# Fitting a helical minibinder to a bacterial CBS domain protein

The binder covers a largely helical surface of a bacterial CBS domain-containing protein. Nonpolar side chains line the middle of this surface, and charged ones lie around its rim.

Target sequence: MPPPPRGIAEGRRKEEDMTRAPDRVRELMTVGVVTASPEETVAAALQRMIDHDIGAVVVAEGETPVGVFTERDVTRRVLTDPDLLSRRVGEVMSSPVVTTEPDAEIVTVFETMTARKIRRLPVVEGGRLVGILTERDLLRWVDAVAKE

Starting binder, a 69-residue minibinder: MLKELKEIVKEVKEEVKESGDPDAVRILKALEKFVDREVKKDETGEDSKKIKYILLMIQFTIYLALLSQ

The predicted pose of the binder on its target:
């Protein structure tokens, strides 16, 4: 079993208070991304989500994201796939991964999430995972815009 | 134009409530506050950046509400 990637781990809940609406992804993204290997079981990935109190993990080979695995991936399958928990995450994850970059404008994230029908967007710089944006991060951005 | 967008936001509210998607509800609430504030400012200058933000937030809210079903 390959070890989990030495991922950028986030072990605490974020504070979501900002005073100025940022323009760029790097200013809004969450660093310390929780990851899983595509060779890990669904059960292991779910346990990691439980342990970190999150609804998704980025699936990565080393520092390279290859997919996203979410609680919704489980709920869509659990009643019809009795072997789900023992499957490899790489078999059930959302792939190919859709990503953005730190210098991208936040408004393009809205367009990407809508067009690609996703709620979580790994952030990649130089081929390496450096962060993640979620719909909750977009809510923080919306709140900041609303305060200005 | 902002007043017209405010009316569109009100129409989206019912679809968001029926979907039950909590993220769509949260974004809609923030969007309503933002639009209400901008309308009350009564600014005559068209701020295209703010209008673009409102349109994108509306689009994303609808996406979350409808595709969650």
């Amino acid at each position: 079993m390959p070890p989990p990637p030495r991922g950028i781990a986030e072990g605490r809940r974020k504070e979501e208070d900002m005073t100025r609406a940022p323009d760029r992804v790097r200013e809004l993204m969450t660093v310390g991304v929780v990851t899983a290997s595509p060779e890990e079981t669904v059960a292991a990935a779910l346990q990691r989500m439980i342990d970190h109190d999150i609804g998704a993990v980025v699936v990565a080979e080393g520092e390279t994201p290859v997919g996203v695995f979410t609680e919704r991936d489980v709920t869509r399958r659990v009643l019809t796939d009795p072997d789900l928990l023992s499957r490899r995450v790489g078999e059930v994850m959302s792939s190919p991964v859709v990503t953005t970059e730190p210098d991208a404008e936040i408004v393009t994230v809205f367009e990407t999430m809508t067009a690609r029908k996703i709620r979580r967007l790994p952030v990649v710089e130089g081929g390496r995972l450096v962060g993640i944006l979620t719909e909750r991060d977009l809510l923080r951005w919306v709140d900041a815009v609303a305060k200005e | 134009m902002l007043k017209e967008l405010k009316e569109i936001v009100k129409e989206v509210k019912e679809e968001v409530k029926e979907s039950g998607d909590p993220d769509a509800v949260r974004i809609l609430k923030a969007l309503e506050k933002f639009v209400d504030r901008e309308v009350k400012k009564d600014e005559t200058g068209e701020d295209s950046k703010k209008i673009k933000y409102i349109l994108l937030m509306i689009q994303f809210t609808i996406y979350l509400a409808l595709l969650s079903q």

The binder's second and third helices face the target's Phe110, Leu138, Leu139, Val142 and Val145, with the target's Arg119 and Glu148 at the edges. All structures and outcomes here come from computation, and none is measured. Each variant is made from and compared with the template, the best design up to that point.

## R37K + L56F

The binder's Arg37 hydrogen-bonds to the target backbone at Val145, Ala146 and Glu148, while its Leu56 rests on the target's Val107, Phe110 and Glu111. Predicted binding is reduced, and the complex cannot be modelled reliably. Lysine may be unable to reproduce arginine's spread of hydrogen bonds, or phenylalanine may be too bulky.

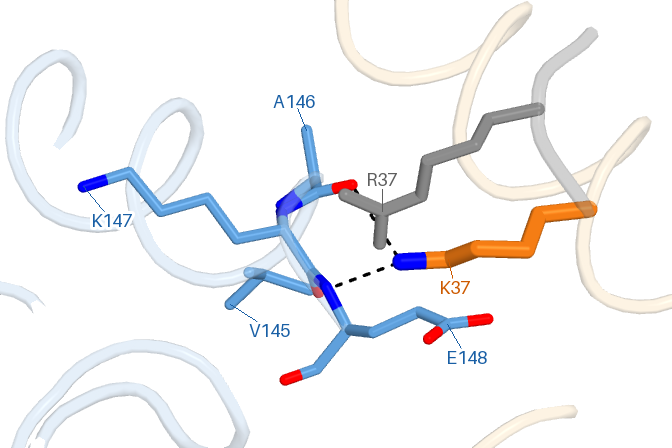
R37K near the target's Val145, Ala146 and Glu148, with the old side chain gray, the new one orange and target residues blue. Dashes in these pictures mark polar contacts in a single prediction; the text goes by what most predictions agree on, which may be fewer bonds.

## M57W + F60V

The binder's Met57 touches the target's Phe110 and Val142, and its Phe60 lies among Phe110, Met113, Glu135 and Leu138. This pair leaves predicted binding reduced, with no dependable placement of the binder. Tryptophan could crowd the central patch, while valine could leave it underfilled.

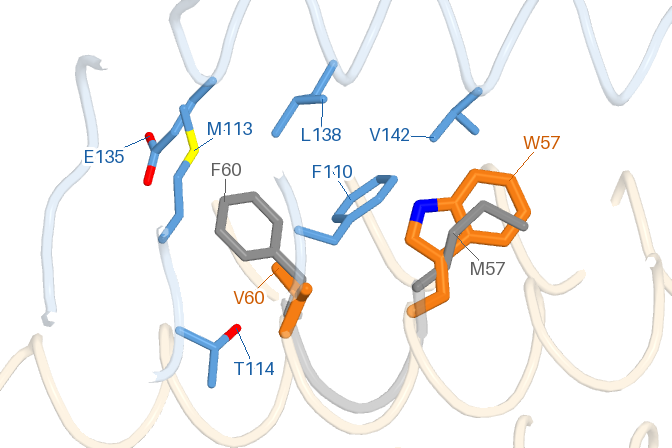
M57W and F60V beside the target's Phe110, Met113, Leu138 and Val142.

## D23Y + Q59Y

Asp23 of the binder forms a salt bridge with the target's Arg119, close to the like-charged Glu135. The binder's Gln59 meets the target's Thr114. With two tyrosines, predicted binding is reduced and the docking is uncertain. The missing charge or the added bulk may be responsible.

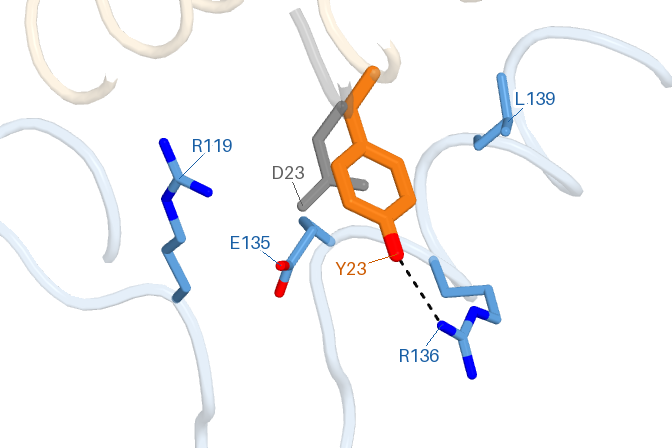
D23Y near the target's Arg119, Glu135 and Leu139.

## R26A + K52S

The binder's Arg26 leans on the target's Leu139, and its Lys52 grazes Val107. Shortening both gives reduced predicted binding and no trustworthy model of the complex. Smaller side chains plausibly cover less of the target.

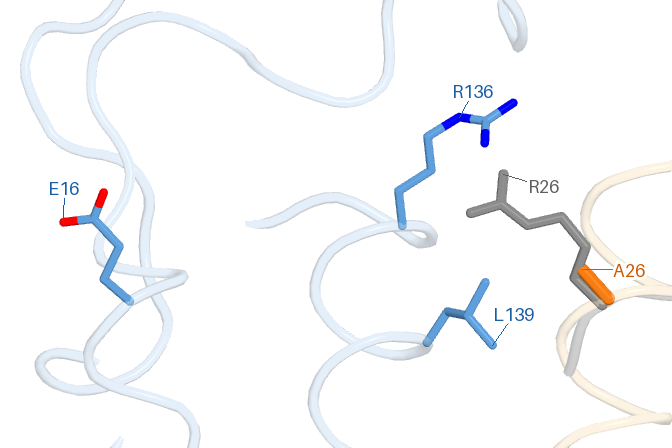
R26A near the target's Arg136 and Leu139.

## F34I + K52Y

The binder's Phe34 covers the target's Val145 and Ala146, while its Lys52 only brushes Val107. Predicted binding is greatly improved, and this variant becomes the template.

Ile34 keeps both contacts, and Tyr52 hydrogen-bonds to the target's Glu111. Elsewhere, the binder's Arg26 gains a salt bridge to Asp143, and its Tyr53 a hydrogen bond to Glu105. The helices may seat better overall, though neither mutation can be credited alone.

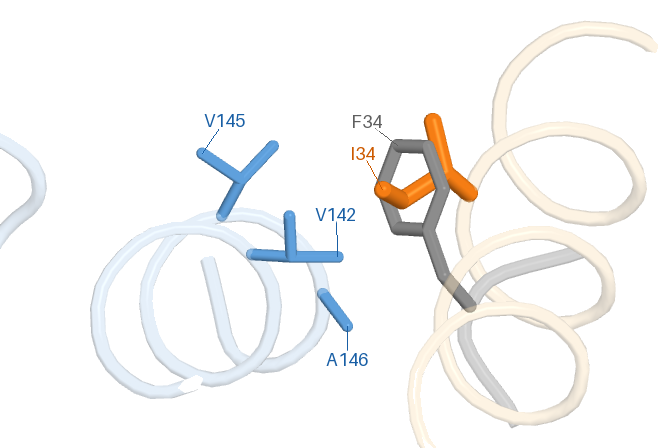
F34I beside the target's Val142, Val145 and Ala146.

## A30S + K33R + I34M

Along the binder's second helix, Ala30 meets the target's Val142, Lys33 meets Ala146, and Ile34 meets Val145 and Ala146. Predicted binding is sharply reduced.

Ser30 hydrogen-bonds to the target's Asp143 and Met34 keeps its neighbours, but Arg33 makes no lasting contact. The binder's Arg37 also loses its bond to the Val145 backbone. One new polar bond apparently cannot offset a disturbed fit.

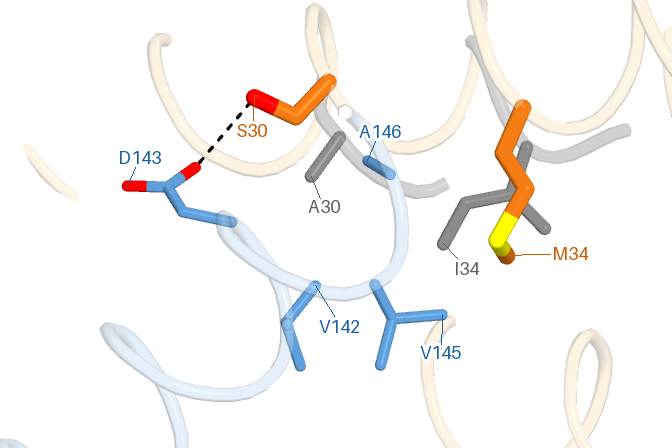
A30S and I34M against the target's Val142, Asp143, Val145 and Ala146.

## I34L + R37G + F60M

The binder's Ile34 and Arg37 engage the target around Val145 and Ala146, and its Phe60 sits by Phe110 and Leu138. Here predicted binding is strongly reduced, and no reliable arrangement emerges. Glycine removes the side chain that bonded to the target backbone, while methionine gives up a broad ring, so several losses may combine.

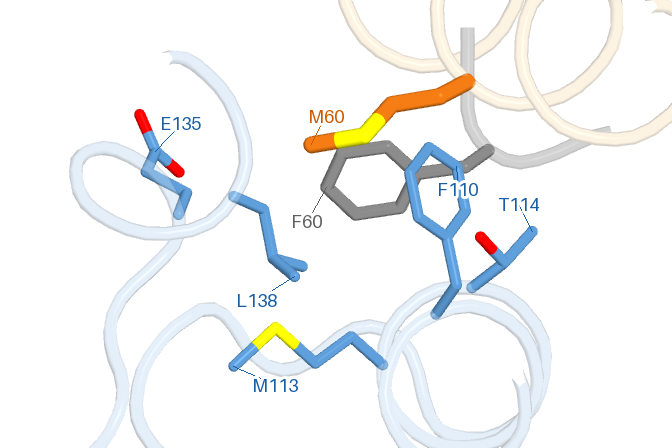
F60M among the target's Phe110, Met113, Glu135 and Leu138.

## D23H + R37K + L56E

In the template, the binder's Asp23 lies by the target's Glu135 and Leu139, its Arg37 bonds to the backbone, and its Leu56 touches Glu111. The result is reduced predicted binding.

His23 gains a hydrogen bond to the target's Glu135. However, Lys37 bonds to Ala146 and Glu148 without reaching Val145, and Glu56 brings a negative charge beside Glu111. These costs probably outweigh the gain.

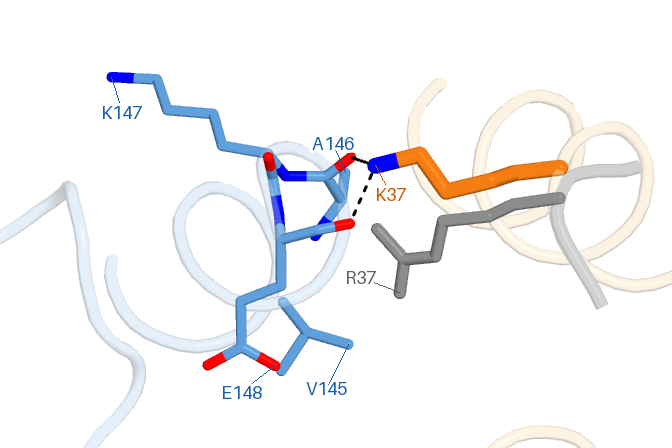
R37K beside the target's Val145, Ala146 and Glu148.

## R26H + Y63F

The binder's Arg26 touches the target's Leu139 and pairs with Asp143. Its Tyr63 contacts Thr114, Lys117 and Arg119 and hydrogen-bonds to the backbone of that target loop. Predicted binding is improved, and both mutations are kept.

His26 still touches Leu139 and hydrogen-bonds to Asp143. Phe63 lies against Thr114, Lys117 and Ile118, and the binder's Leu64 gains contact with Arg119. Closer packing may compensate for the lost salt bridge and hydroxyl.

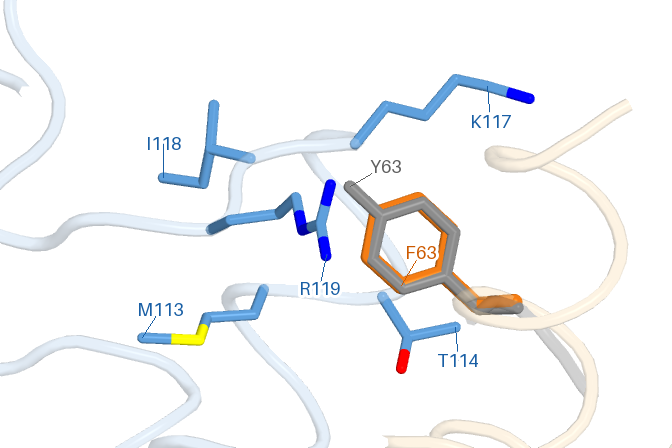
Y63F against the target's Thr114, Lys117, Ile118 and Arg119.

## D23E + Q59R

The binder's Asp23 now pairs with the target's Arg136, near Glu135 and Leu139, while its Gln59 skims Thr114. Lengthening both leaves predicted binding reduced.

Arg59 makes fuller contact with the target's Thr114, but Glu23 loses the salt bridge and remains near Glu135. The binder's Ala30 also parts from Val142. Repulsion without a compensating ion pair may contribute.

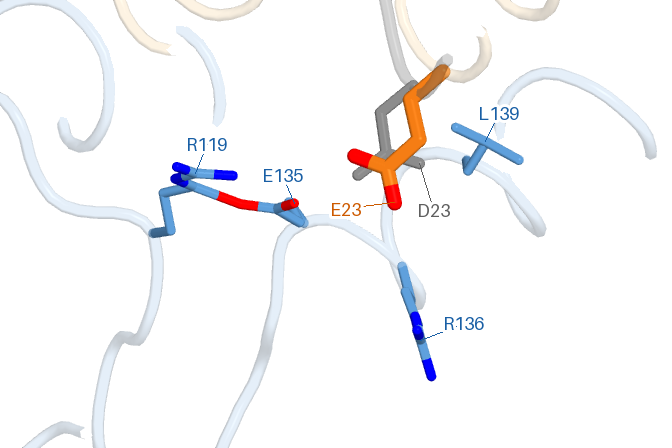
D23E near the target's Glu135, Arg136 and Leu139.

## M57E + Q59N

Met57 of the binder rests against the target's Phe110, and its Gln59 lies at the edge of Thr114. Predicted binding is greatly reduced, and the binder's position becomes uncertain. The likelier cause is Glu57, since burying a carboxylate against a nonpolar surface is costly.

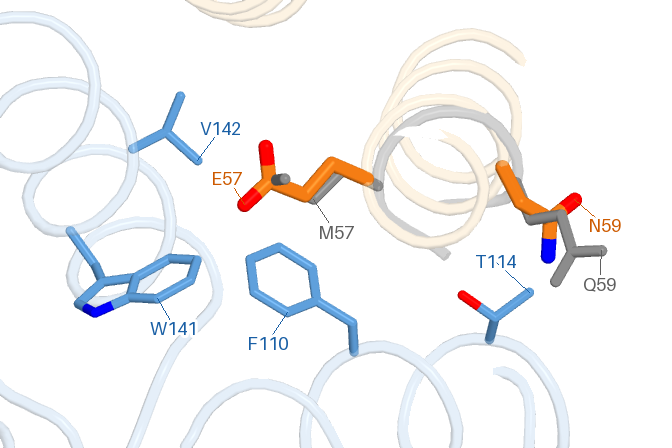
M57E and Q59N near the target's Phe110, Thr114 and Val142.

## E43D + K50Y + L67N

The binder's Glu43 and Lys50 have no persistent target partners, and its Leu67 touches the target's Arg119. With predicted binding improved, all three mutations enter the template.

Asp43 stays clear of the target. Tyr50 reaches Val145 and hydrogen-bonds to Glu148, while Asn67 makes a backbone hydrogen bond with Arg119. The binder's Tyr53 trades its bond to Glu105 for one to the Val107 backbone and meets Trp141. A wider interface is a plausible explanation.

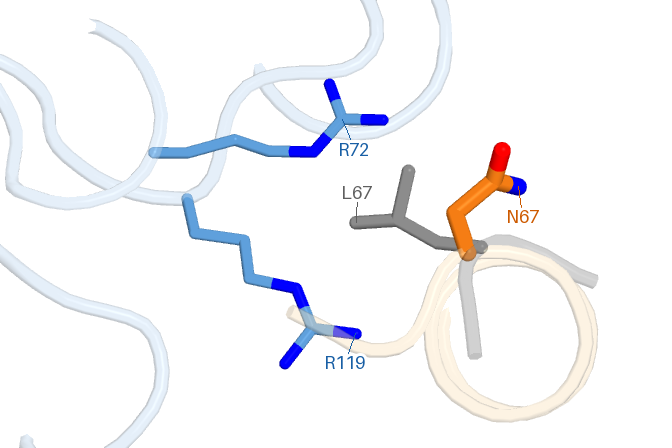
L67N near the target's Arg72 and Arg119.

## I27Y + Y53V

The binder's Ile27 touches the target's Leu139, and its Tyr53 spans Val107, Phe110 and Trp141. For this variant, predicted binding is reduced.

Tyr27 reaches the target's Phe110, Leu138, Leu139 and Val142 and adds backbone hydrogen bonds. Val53 retains only Trp141, and the binder's Tyr52 and Leu56 lose contacts too. The gains at one site seem insufficient to repay the losses at the other.

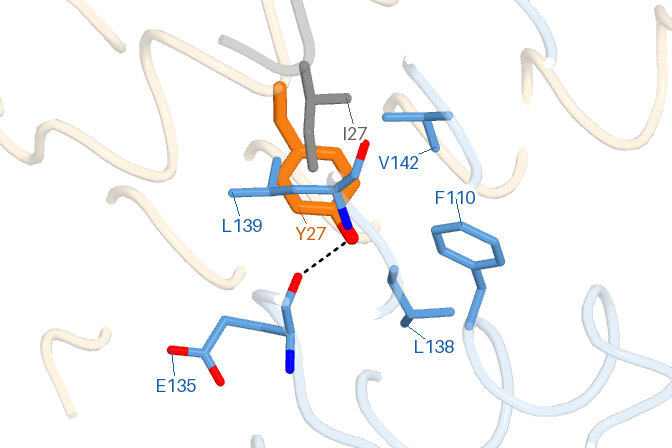
I27Y among the target's Phe110, Leu138, Leu139 and Val142.

## D23N + Y52R

The binder's Asp23 sits between the target's Arg136 and Glu135, and its Tyr52 touches Val107 and hydrogen-bonds to Glu111. Predicted binding is essentially unchanged, so the template stands.

Asn23 hydrogen-bonds to the target's Glu135, and Arg52 forms a salt bridge with Glu105. The old polar bonds and some nearby packing disappear, suggesting a roughly even exchange.

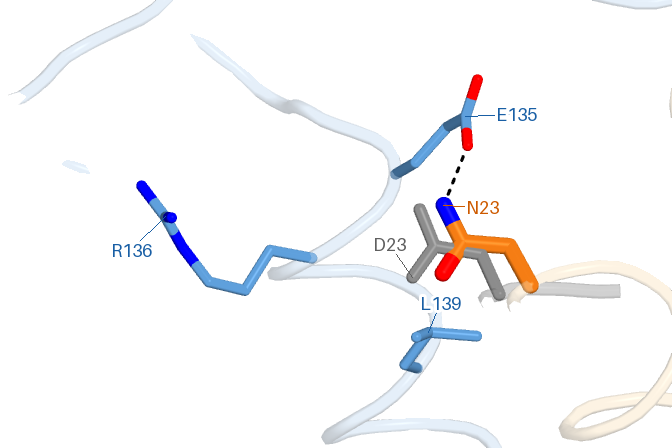
D23N beside the target's Glu135, Arg136 and Leu139.

## L56A + S68P

The binder's Leu56 contacts the target's Val107, Phe110 and Glu111, and its Ser68 just reaches Arg119. Predicted binding is improved, and the pair is carried forward.

Ala56 only grazes its former partners, and Pro68 lightly touches the target's Arg72 and Arg119. These contacts do not explain the gain. Alanine might relieve crowding, or proline might stiffen the binder's tail.

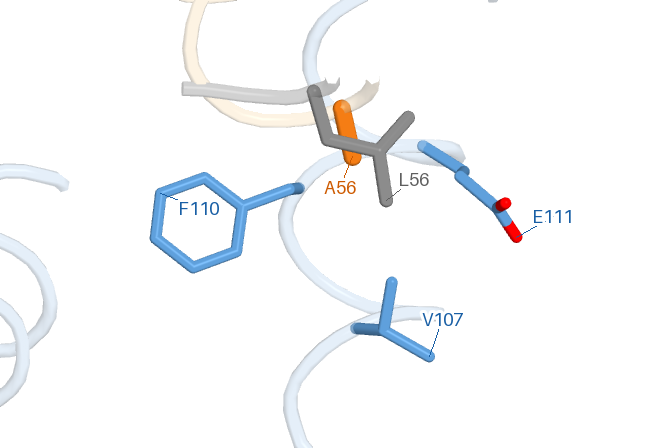
L56A facing the target's Val107, Phe110 and Glu111.

## I34T + Q69H

Ile34 of the binder covers the target's Val145 and Ala146, while its Gln69 lies against Arg119. These mutations leave predicted binding sharply reduced.

His69 makes a backbone hydrogen bond with the target's Arg72, but Thr34 hardly reaches its neighbours. The binder's Tyr53 and Phe60 lose Ile106 and Leu138, respectively. Threonine is branched like isoleucine but may be too small and polar here.

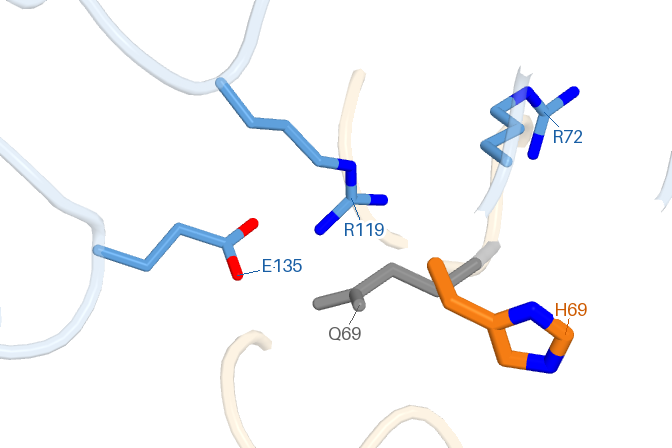
Q69H near the target's Arg72, Arg119 and Glu135.

## D23N + K29E + Y50L

The binder's Asp23 touches the target's Glu135 and Leu139, its Lys29 has no regular partner, and its Tyr50 engages Val145 and Glu148. Predicted binding is reduced.

Asn23 again hydrogen-bonds to the target's Glu135, while neither Glu29 nor Leu50 holds a contact. Since D23N also appeared in a neutral variant, losing Tyr50 is the more likely cause.

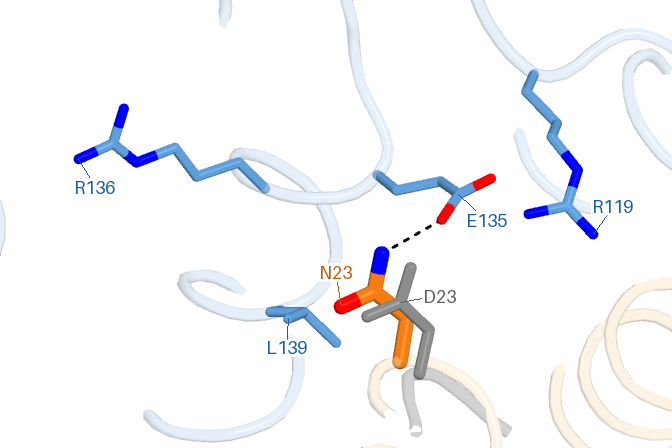
D23N near the target's Arg119, Glu135 and Leu139.

## I27L + I34A

The binder's Ile27 meets the target's Leu139, and its Ile34 meets Val145 and Ala146. Replacing both gives greatly reduced predicted binding.

Leu27 keeps Leu139 and adds the target's Val142, whereas Ala34 loses touch with the target. The contacts point to a gap at position 34.

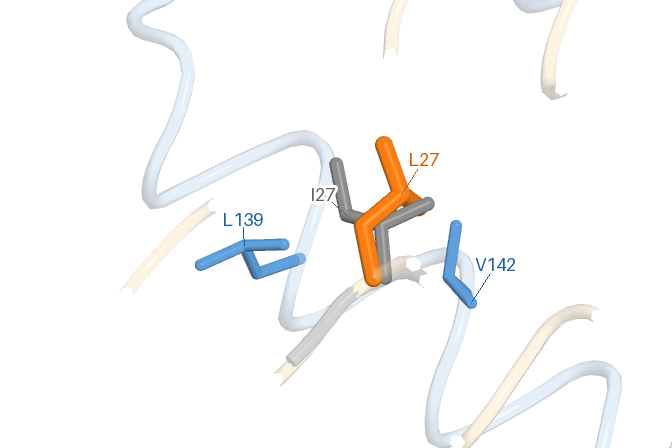
I27L beside the target's Leu139 and Val142.

## R37I + L64A

The binder's Arg37 bonds to the target backbone at Val145, Ala146 and Glu148. Its Leu64 touches Arg119 and shares a backbone hydrogen bond with it. Predicted binding is strongly reduced.

Ile37 has no polar side-chain group and only skims the target's Ala146 and Glu148, while Ala64 scarcely reaches Arg119. Both ends of the interface probably loosen.

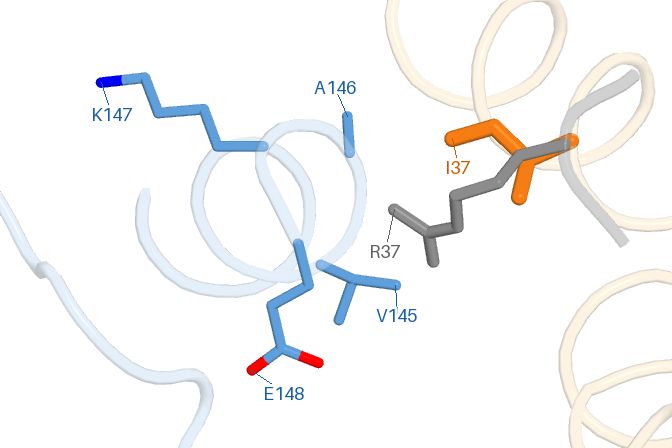
R37I near the target's Val145, Ala146 and Glu148.

## The resulting design

The best design carries R26H + F34I + E43D + K50Y + K52Y + L56A + Y63F + L67N + S68P. Its predicted binding is greatly improved over the start, and its interface is modelled with confidence.

Final binder: MLKELKEIVKEVKEEVKESGDPDAVHILKALEKIVDREVKKDDTGEDSKYIYYILAMIQFTIFLALNPQ

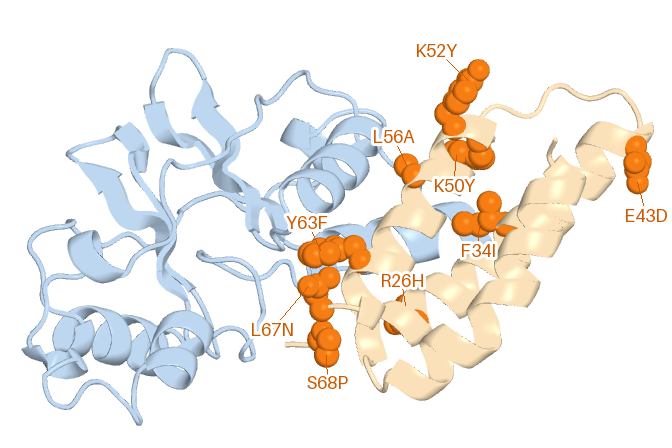
The whole final complex, with the target pale blue, the binder pale orange and side chains that differ from the start shown as orange spheres.

## What this target asks of a binder

Every variant combines mutations, so preferences at single positions are inferences. The predictions favor a nonpolar centre, with the binder's Met57 and Phe60 over the target's Phe110 and its Ile34 against Val145 and Ala146. Variants with methionine, leucine, threonine or alanine at 34 all fare much worse.

Around this centre, they favor side chains that both pack and hydrogen-bond. The binder's Arg37 holds the target's C-terminal backbone, its Tyr50 reaches Val145 and Glu148, and its His26 meets Leu139 and Asp143. Aromatic rings suit binder position 53, by the target's Val107 and Trp141, and position 63, by Lys117 and Ile118. The binder's Leu64 and Asn67 hold Arg119, while alanine suffices at 56.

The predictions argue against acidic residues at binder positions 56 and 57, replacing Arg37, or shrinking the side chains at 34, 53 and 60. An extra hydrogen bond at the rim seldom appears to repay lost packing.